Interviewer: The target is a homeodomain-like domain-containing protein from Bradyrhizobium. Its site is a mostly helical surface, rich in leucine and alanine, with charged residues among them.

The target sequence is: MNVQRPQQVETLLDEVEAITADILARPECVDADIDGVAAWASETCHELRQTLAQGDAAAAAYIGYRLGERLGALRELGEMARRAALYKSPTDKAHERDAERRKAYWTEIDRGFSDAKAVKRAAEKLKISAKSIRRAILGH

The starting design, a 68-residue minibinder, is: SSEDEALEALPDLLRAFIKILRALLGIKNGDTSPEAQMELYNAVQEFEEKAKDNKPAFFKFMEDLAAQ

The two are predicted to dock like this:
């Protein structure tokens, strides 16, 4: 029973680290608020792993509580998202188009292609120019 | 014990936080659909409830630790 709880936490921390790595691996799509949450989560995850490896459940529980320290910032991000969901503009449609292009590029990167080849392959799949793919990757 | 209560809360807090991270990743990738935006909002609400529900246990644990 106690073995399941620490192992369960370790599995969840692996998932946190994977997602934060994905968030931070996209430097061309800088978002200071999102990147800040990811960076802080990664640091907290590291501290949790250290305390769990030491068998210090008290320290691990305290560090888990620290996830709540960012609650005000998380509320702001959530409220901004709620407002965006209620109002969709022509700019939002352009962002959807750019997201599709970025997804096509990252799909090719995940398959192991170089940056140049990933751009070319994404452009071919979407039947648009390589410049259009590069613009979406670099953001605005 | 206060330690046991705090440690029992970690998996649910982490699961709620993971939902936030996945929604943020989607938004950073440019998913601006109303569904994606509401997913982030709902994930934050869930995390707030989990954090609020467990704050007394974490706070009590820190008090017990300081009294040692």
């Amino acid at each position: 029973m106690n073995v399941q709880r620490p192992q369960q936490v370790e599995t969840l921390l692996d998932e946190v680290e994977a997602i934060t790595a994905d968030i931070l691996a996209r430097p061309e799509c800088v978002d200071a608020d999102i990147d800040g949450v990811a960076a802080w989560a990664s640091e907290t995850c590291h501290e949790l792993r250290q305390t769990l490896a030491q068998g210090d459940a008290a320290a691990a529980a305290y560090i888990g509580y620290r996830l709540g320290e960012r609650l005000g910032a998380l509320r702001e991000l959530g409220e901004m998202a709620r407002r965006a969901a209620l109002y969709k503009s022509p700019t939002d449609k352009a962002h959807e188009r750019d997201a599709e292009r970025r997804k096509a590029y990252w799909t090719e990167i995940d398959r192991g292609f170089s940056d140049a080849k990933a751009v070319k392959r994404a452009a071919e799949k979407l039947k648009i120019s390589a410049k259009s793919i590069r613009r979406a990757i670099l953001g605005h | 014990s206060s330690e046991d209560e705090a440690l029992e809360a970690l998996p649910d807090l982490l699961r709620a936080f993971i939902k936030i991270l996945r929604a943020l990743l989607g938004i950073k990738n440019g998913d601006t659909s109303p569904e994606a935006q509401m997913e982030l909002y709902n994930a934050v609400q869930e995390f707030e409830e989990k954090a609020k529900d467990n704050k007394p246990a974490f706070f009590k644990f820190m008090e017990d630790l300081a009294a040692q």

How do they meet?

Designer: The binder lays two helices across the site. All the structures and changes in binding discussed here are computed, not measured.

Interviewer: Consider phenylalanine in place of the binder's Leu7, with valine in place of Leu65. Worth it?

Designer: Not for binding; no change is expected. On the first helix, Leu7 rests against target Arg5, whereas the larger ring reaches target Pro6, Leu52, Ala57 and Ala60. Binder position 65 has no lasting contact either way. Touching more of the target brings no net gain here, so the starting design stays.

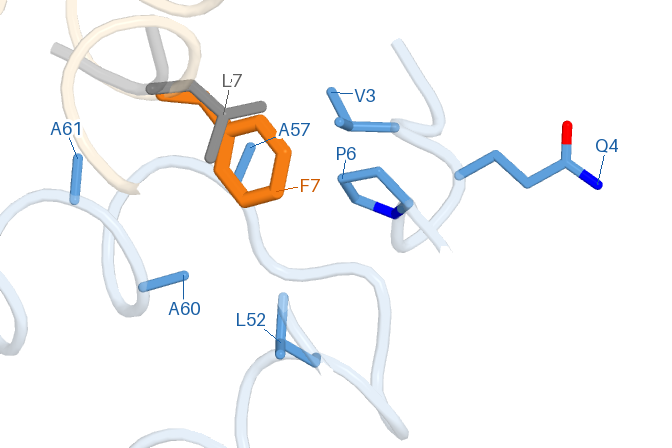
Phenylalanine (orange) replaces binder Leu7 (gray), with target residues in blue, including Pro6, Leu52, Ala57 and Ala60. Here and below, any dashes link polar atoms that lie close in one sampled model; the discussion ignores those that don't recur across predictions.

Interviewer: Is asparagine in place of Arg15, with leucine in place of Asn29, favourable or unfavourable?

Designer: Neither; the prediction is neutral. Binder position 15 still meets target Leu12. Leucine at 29 stays against target Arg26, but its side chain cannot make asparagine's hydrogen bond. Neither substitution is kept.

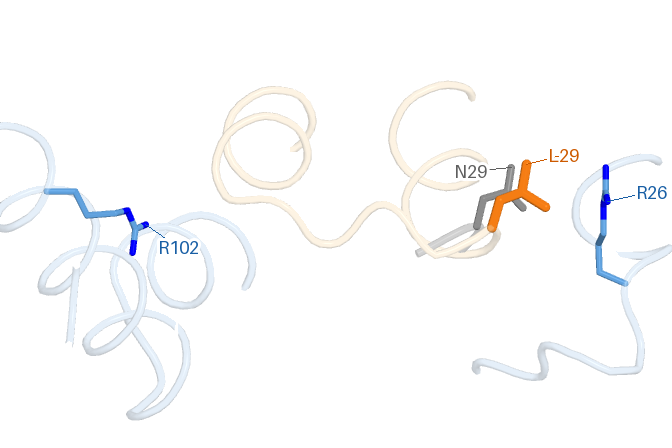
Leucine replaces binder Asn29 near target Arg26 and Arg102.

Interviewer: Does glutamate in place of Gln37, with proline in place of Phe47, weaken binding?

Designer: Yes, it is predicted to. Both sit on the second helix. Glutamate keeps glutamine's contacts with target Ala81, Ala84 and Ala85. Phe47 covers target Leu67, Leu71 and Leu74, while proline reaches only Leu71. Lost hydrophobic packing and proline's tendency to disrupt helices are plausible causes, though glutamate's effect isn't separated out.

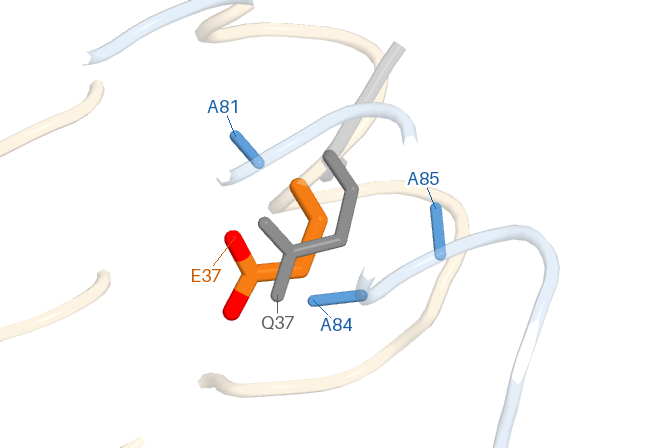
Glutamate replaces binder Gln37 beside target Ala81, Ala84 and Ala85.

Interviewer: Should a design with serine in place of Pro11 and glutamate in place of Arg15 bind worse than the best design so far?

Designer: No, it is expected to bind better, and both substitutions are carried forward. Pro11 sits against target Gln8 and Val9; serine only grazes those and Leu12. Glutamate keeps arginine's contact with target Leu12. Farther away, binder Ala51 gains contact with target Gly68, and binder Lys55 with target Tyr65. Removing a helical proline may let the binder settle better, but either substitution could contribute.

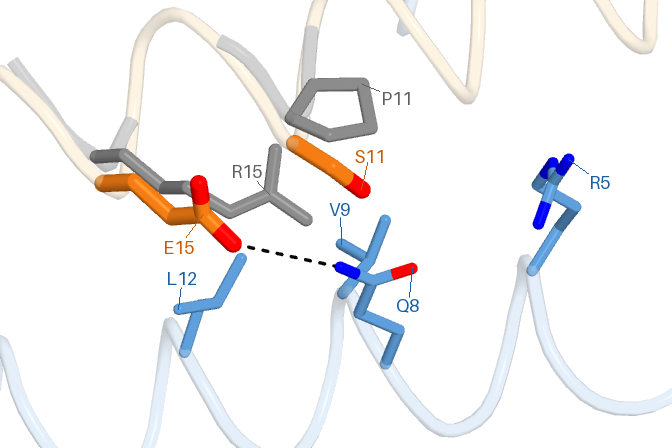
Serine and glutamate replace binder Pro11 and Arg15 near target Arg5, Gln8, Val9 and Leu12.

Interviewer: Weaker or stronger: arginine in place of Lys55, with isoleucine in place of Phe58?

Designer: Neither, by prediction. Arginine trades lysine's salt bridge with target Glu69 for a hydrogen bond to target Tyr65. Isoleucine keeps the ring's contacts with target Ala61 and Tyr65, exchanging Gly64 for Tyr62. These may be even trades, and they are left behind.

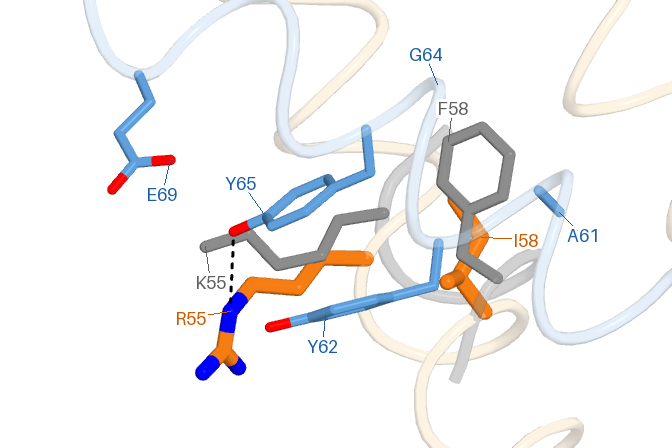
Arginine and isoleucine replace binder Lys55 and Phe58 near target Ala61, Tyr62, Tyr65 and Glu69.

Interviewer: Is arginine in place of Thr32, with methionine in place of Gln37, worth having?

Designer: Not for binding, which is predicted to stay level. Binder position 32 lies in the loop and holds no steady contact before or after. Methionine lies along the same target alanines as glutamine, suggesting that this patch doesn't need the amide.

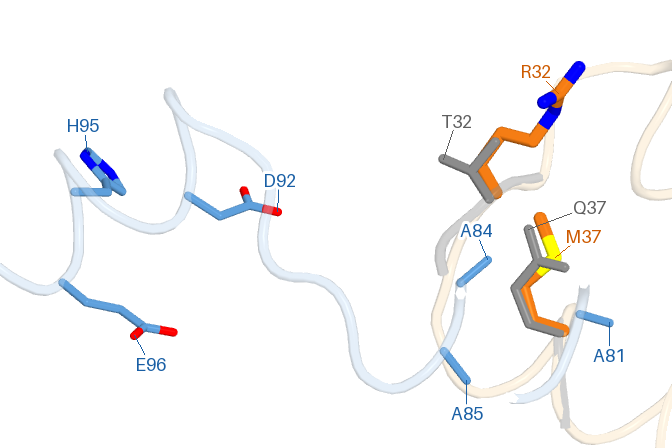
Arginine and methionine replace binder Thr32 and Gln37, shown with target Ala81, Ala84, Ala85 and Glu96.

Interviewer: Favourable or unfavourable: serine in place of Arg22, with asparagine in place of Leu25?

Designer: Neither; it looks neutral in the model. Serine loses the salt bridge to target Glu15 and only brushes Ile19. Asparagine retains leucine's contacts with target Ile19 and Ile23, but not Asp22. The bridge seems dispensable, perhaps because water competes for those charges.

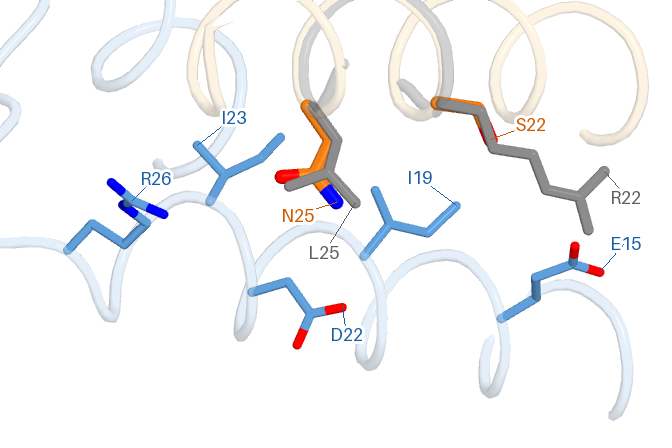
Serine and asparagine replace binder Arg22 and Leu25 near target Glu15, Ile19, Asp22 and Ile23.

Interviewer: Does glutamine in place of Glu3, with lysine in place of Asp31, weaken binding?

Designer: No, predicted binding looks unaffected. Binder position 3 skims target Ala57 either way, and lysine in the loop gives up only a faint touch on target Ala99. There seems little at stake at either spot.

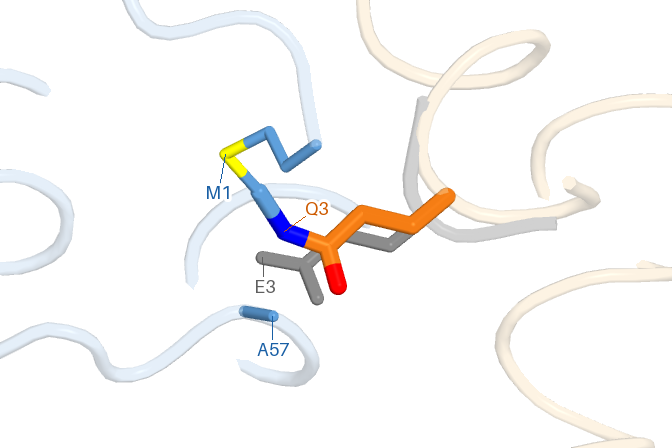
Glutamine replaces binder Glu3 near target Met1 and Ala57.

Interviewer: In deciding what to keep, should we expect worse binding from arginine in place of Glu8 and methionine in place of Phe17?

Designer: No, the prediction is about the same as for the best design so far. Reversing the charge removes a salt bridge with target Arg5. Phe17 meets target Trp40, Ala41, Leu67 and Leu74; methionine keeps only Trp40. However, binder Leu13 picks up target Leu67 and binder Leu21 picks up target Ala41, which may compensate.

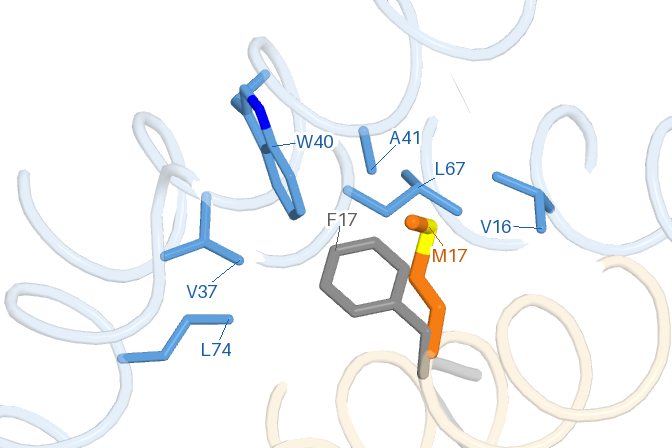
Methionine replaces binder Phe17 among target Trp40, Ala41, Leu67 and Leu74.

Interviewer: Weaker or stronger with lysine in place of Glu8 and tyrosine in place of Phe17?

Designer: Neither, as modelled. The bridge to target Arg5 goes again, while tyrosine preserves the ring's contacts with target Trp40, Ala41 and Leu67, though not Leu74. The best design so far still carries just Ser11 and Glu15 as substitutions.

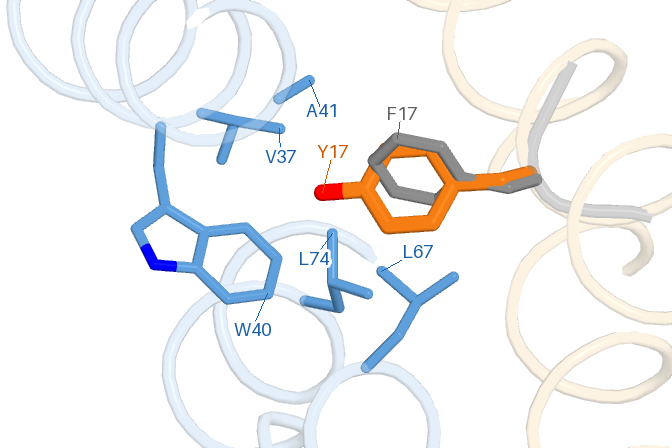
Tyrosine replaces binder Phe17 among target Trp40, Ala41, Leu67 and Leu74.

Interviewer: How about tyrosine in place of Gln37, with valine in place of Glu48? Worth it?

Designer: Probably not; binding is predicted to fall. Tyrosine covers the same target alanines. Valine touches target Leu71 and Arg75 but cannot form glutamate's salt bridge with that arginine, and packing shifts elsewhere, with binder Phe17 losing target Leu67. The missing bridge and valine's poor fit to helices could explain the drop, although the bulky tyrosine may share the blame.

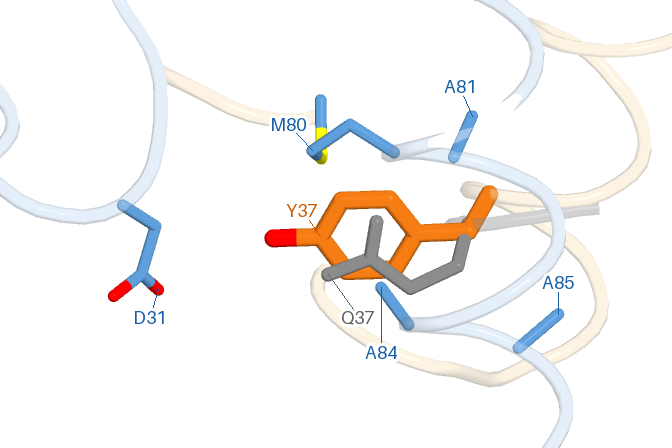
Tyrosine replaces binder Gln37 near target Met80, Ala81, Ala84 and Ala85.

Interviewer: Is phenylalanine in place of Leu7, with isoleucine in place of Ser11, favourable or unfavourable?

Designer: Favourable, the prediction says, and both are carried forward. Phenylalanine keeps leucine's contact with target Arg5 and adds Val9, Leu52, Ala57 and Ala60. Where serine hardly reaches the target, isoleucine nestles against its Arg5, Gln8, Val9 and Leu12. A helical turn apart, the two probably form a continuous hydrophobic surface. Phe7 brings no gain in the earlier design with Pro11 and Val65, so the benefit may come from isoleucine or from the combination.

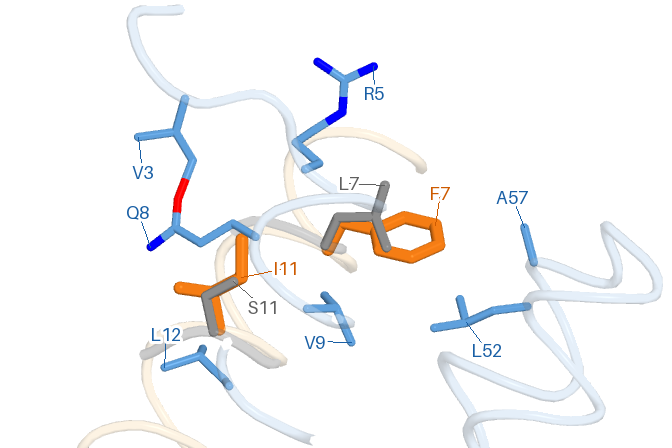
Phenylalanine and isoleucine replace binder Leu7 and Ser11 near target Arg5, Val9, Leu12, Leu52 and Ala57.

Interviewer: Does glutamate in place of both Lys52 and Asp53 weaken binding?

Designer: No, computed binding is much the same. Neither of these second-helix positions engages the target steadily, before or after, which probably explains why the extra negative charge matters little.

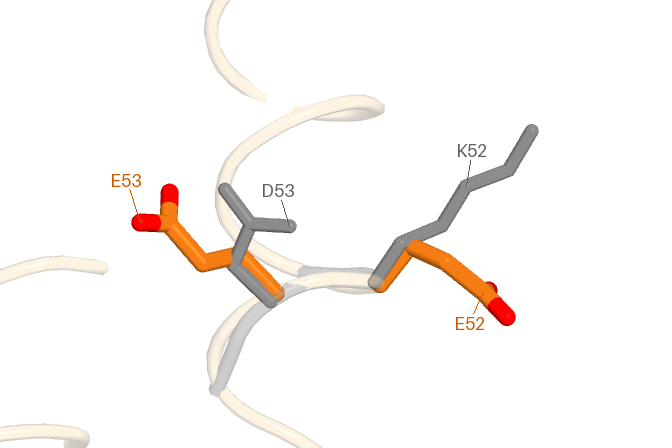
Glutamates replace binder Lys52 and Asp53, with no target residue near enough to show.

Interviewer: Should phenylalanine in place of Leu10, with leucine in place of Ile18, bind worse than the best design so far?

Designer: Yes, far worse by prediction. Leu10 touches target Val9 and Leu48; phenylalanine keeps only Val9. Leucine at 18 retains target Glu15 and Val16 but loses Leu12. Binder Phe7 also comes away from target Leu52 and Ala57, and binder Ile11 from target Arg5. Both newcomers are hydrophobic, so shape is the likely problem: one or both may push the first helix out of position.

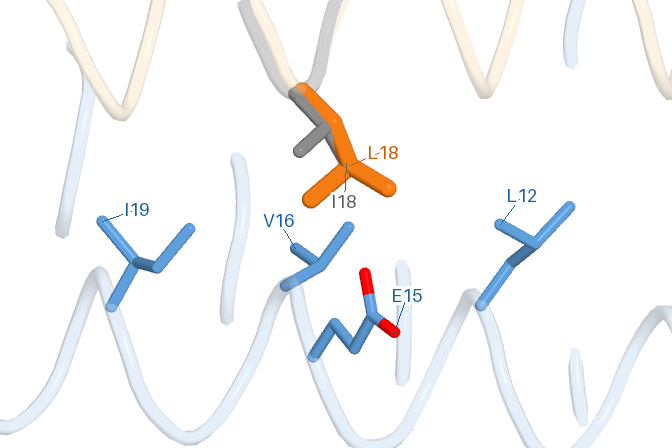
Leucine replaces binder Ile18 beside target Leu12, Glu15, Val16 and Ile19.

Interviewer: Weaker or stronger with glutamate in place of both Lys52 and Lys55?

Designer: Neither is predicted. Binder position 52 still has no stable contact. Position 55 stays against target Tyr65 but loses its salt bridge with target Glu69. As with arginine there, the binder appears to manage without that bridge.

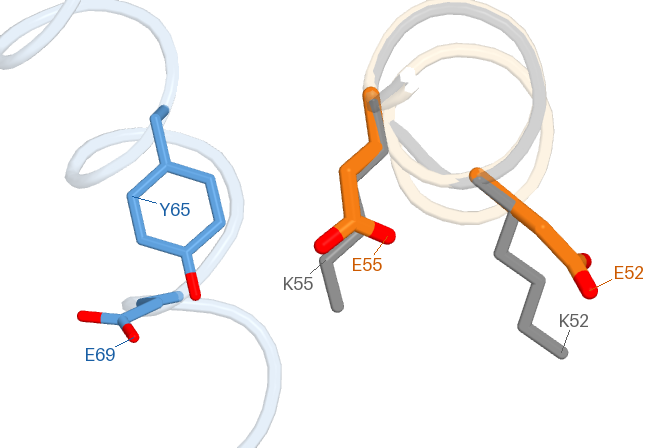
Glutamates replace binder Lys52 and Lys55, shown with target Tyr65 and Glu69.

Interviewer: Would glycine in place of Asn29, with tyrosine in place of Phe59, be worthwhile?

Designer: Not for binding; no change is expected. Glycine gives up the hydrogen bond to target Arg26 and scarcely reaches it. Tyrosine keeps the ring against target Tyr65 and adds a hydrogen bond to it. These effects may cancel, or both may be small.

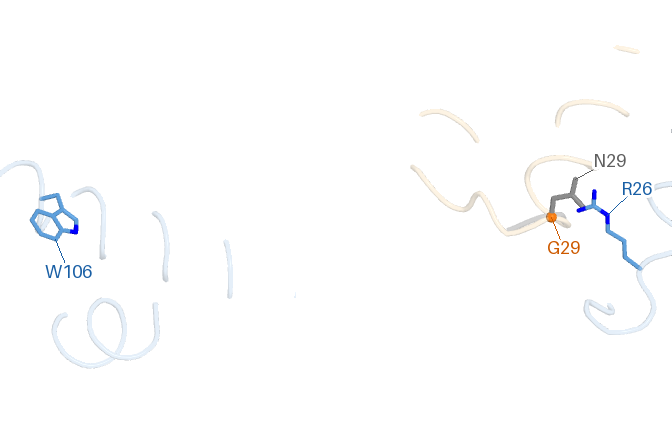
Glycine replaces binder Asn29 near target Arg26 and Trp106.

Interviewer: Which design comes out best overall?

Designer: The one with phenylalanine in place of Leu7, isoleucine in place of Pro11 and glutamate in place of Arg15. It is predicted to bind far better than the start, and its interface is modelled with confidence.

Its sequence is: SSEDEAFEALIDLLEAFIKILRALLGIKNGDTSPEAQMELYNAVQEFEEKAKDNKPAFFKFMEDLAAQ

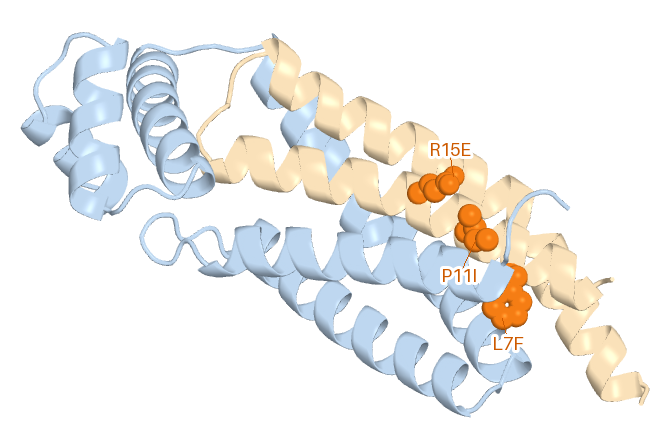
The final complex shows the target in pale blue and the binder in pale orange, with the substituted side chains as orange spheres.

Interviewer: What does this target want from a binder?

Designer: The predictions favour well-fitted hydrophobic side chains along both helices. On the first, that means Phe7 together with Ile11, covering the target around Val9, Leu12 and Leu52, with Leu10 and Ile18 preserved. Binder Leu14, Leu21 and Leu24 continue that stripe, and position 17 accepts phenylalanine, tyrosine or methionine. Binder Lys28 bonds to the target's backbone and Asp35, though no substitution tests its value.

On the second helix, they favour keeping Phe47 against the target's leucines and Glu48 paired with target Arg75. The salt bridges from binder positions 8, 22 and 55 appear optional. Since the substitutions come in pairs, the cautions are inferences: avoid proline within the contacting helices, valine at 48, and reshaping positions 10 and 18 together, even with other hydrophobic side chains.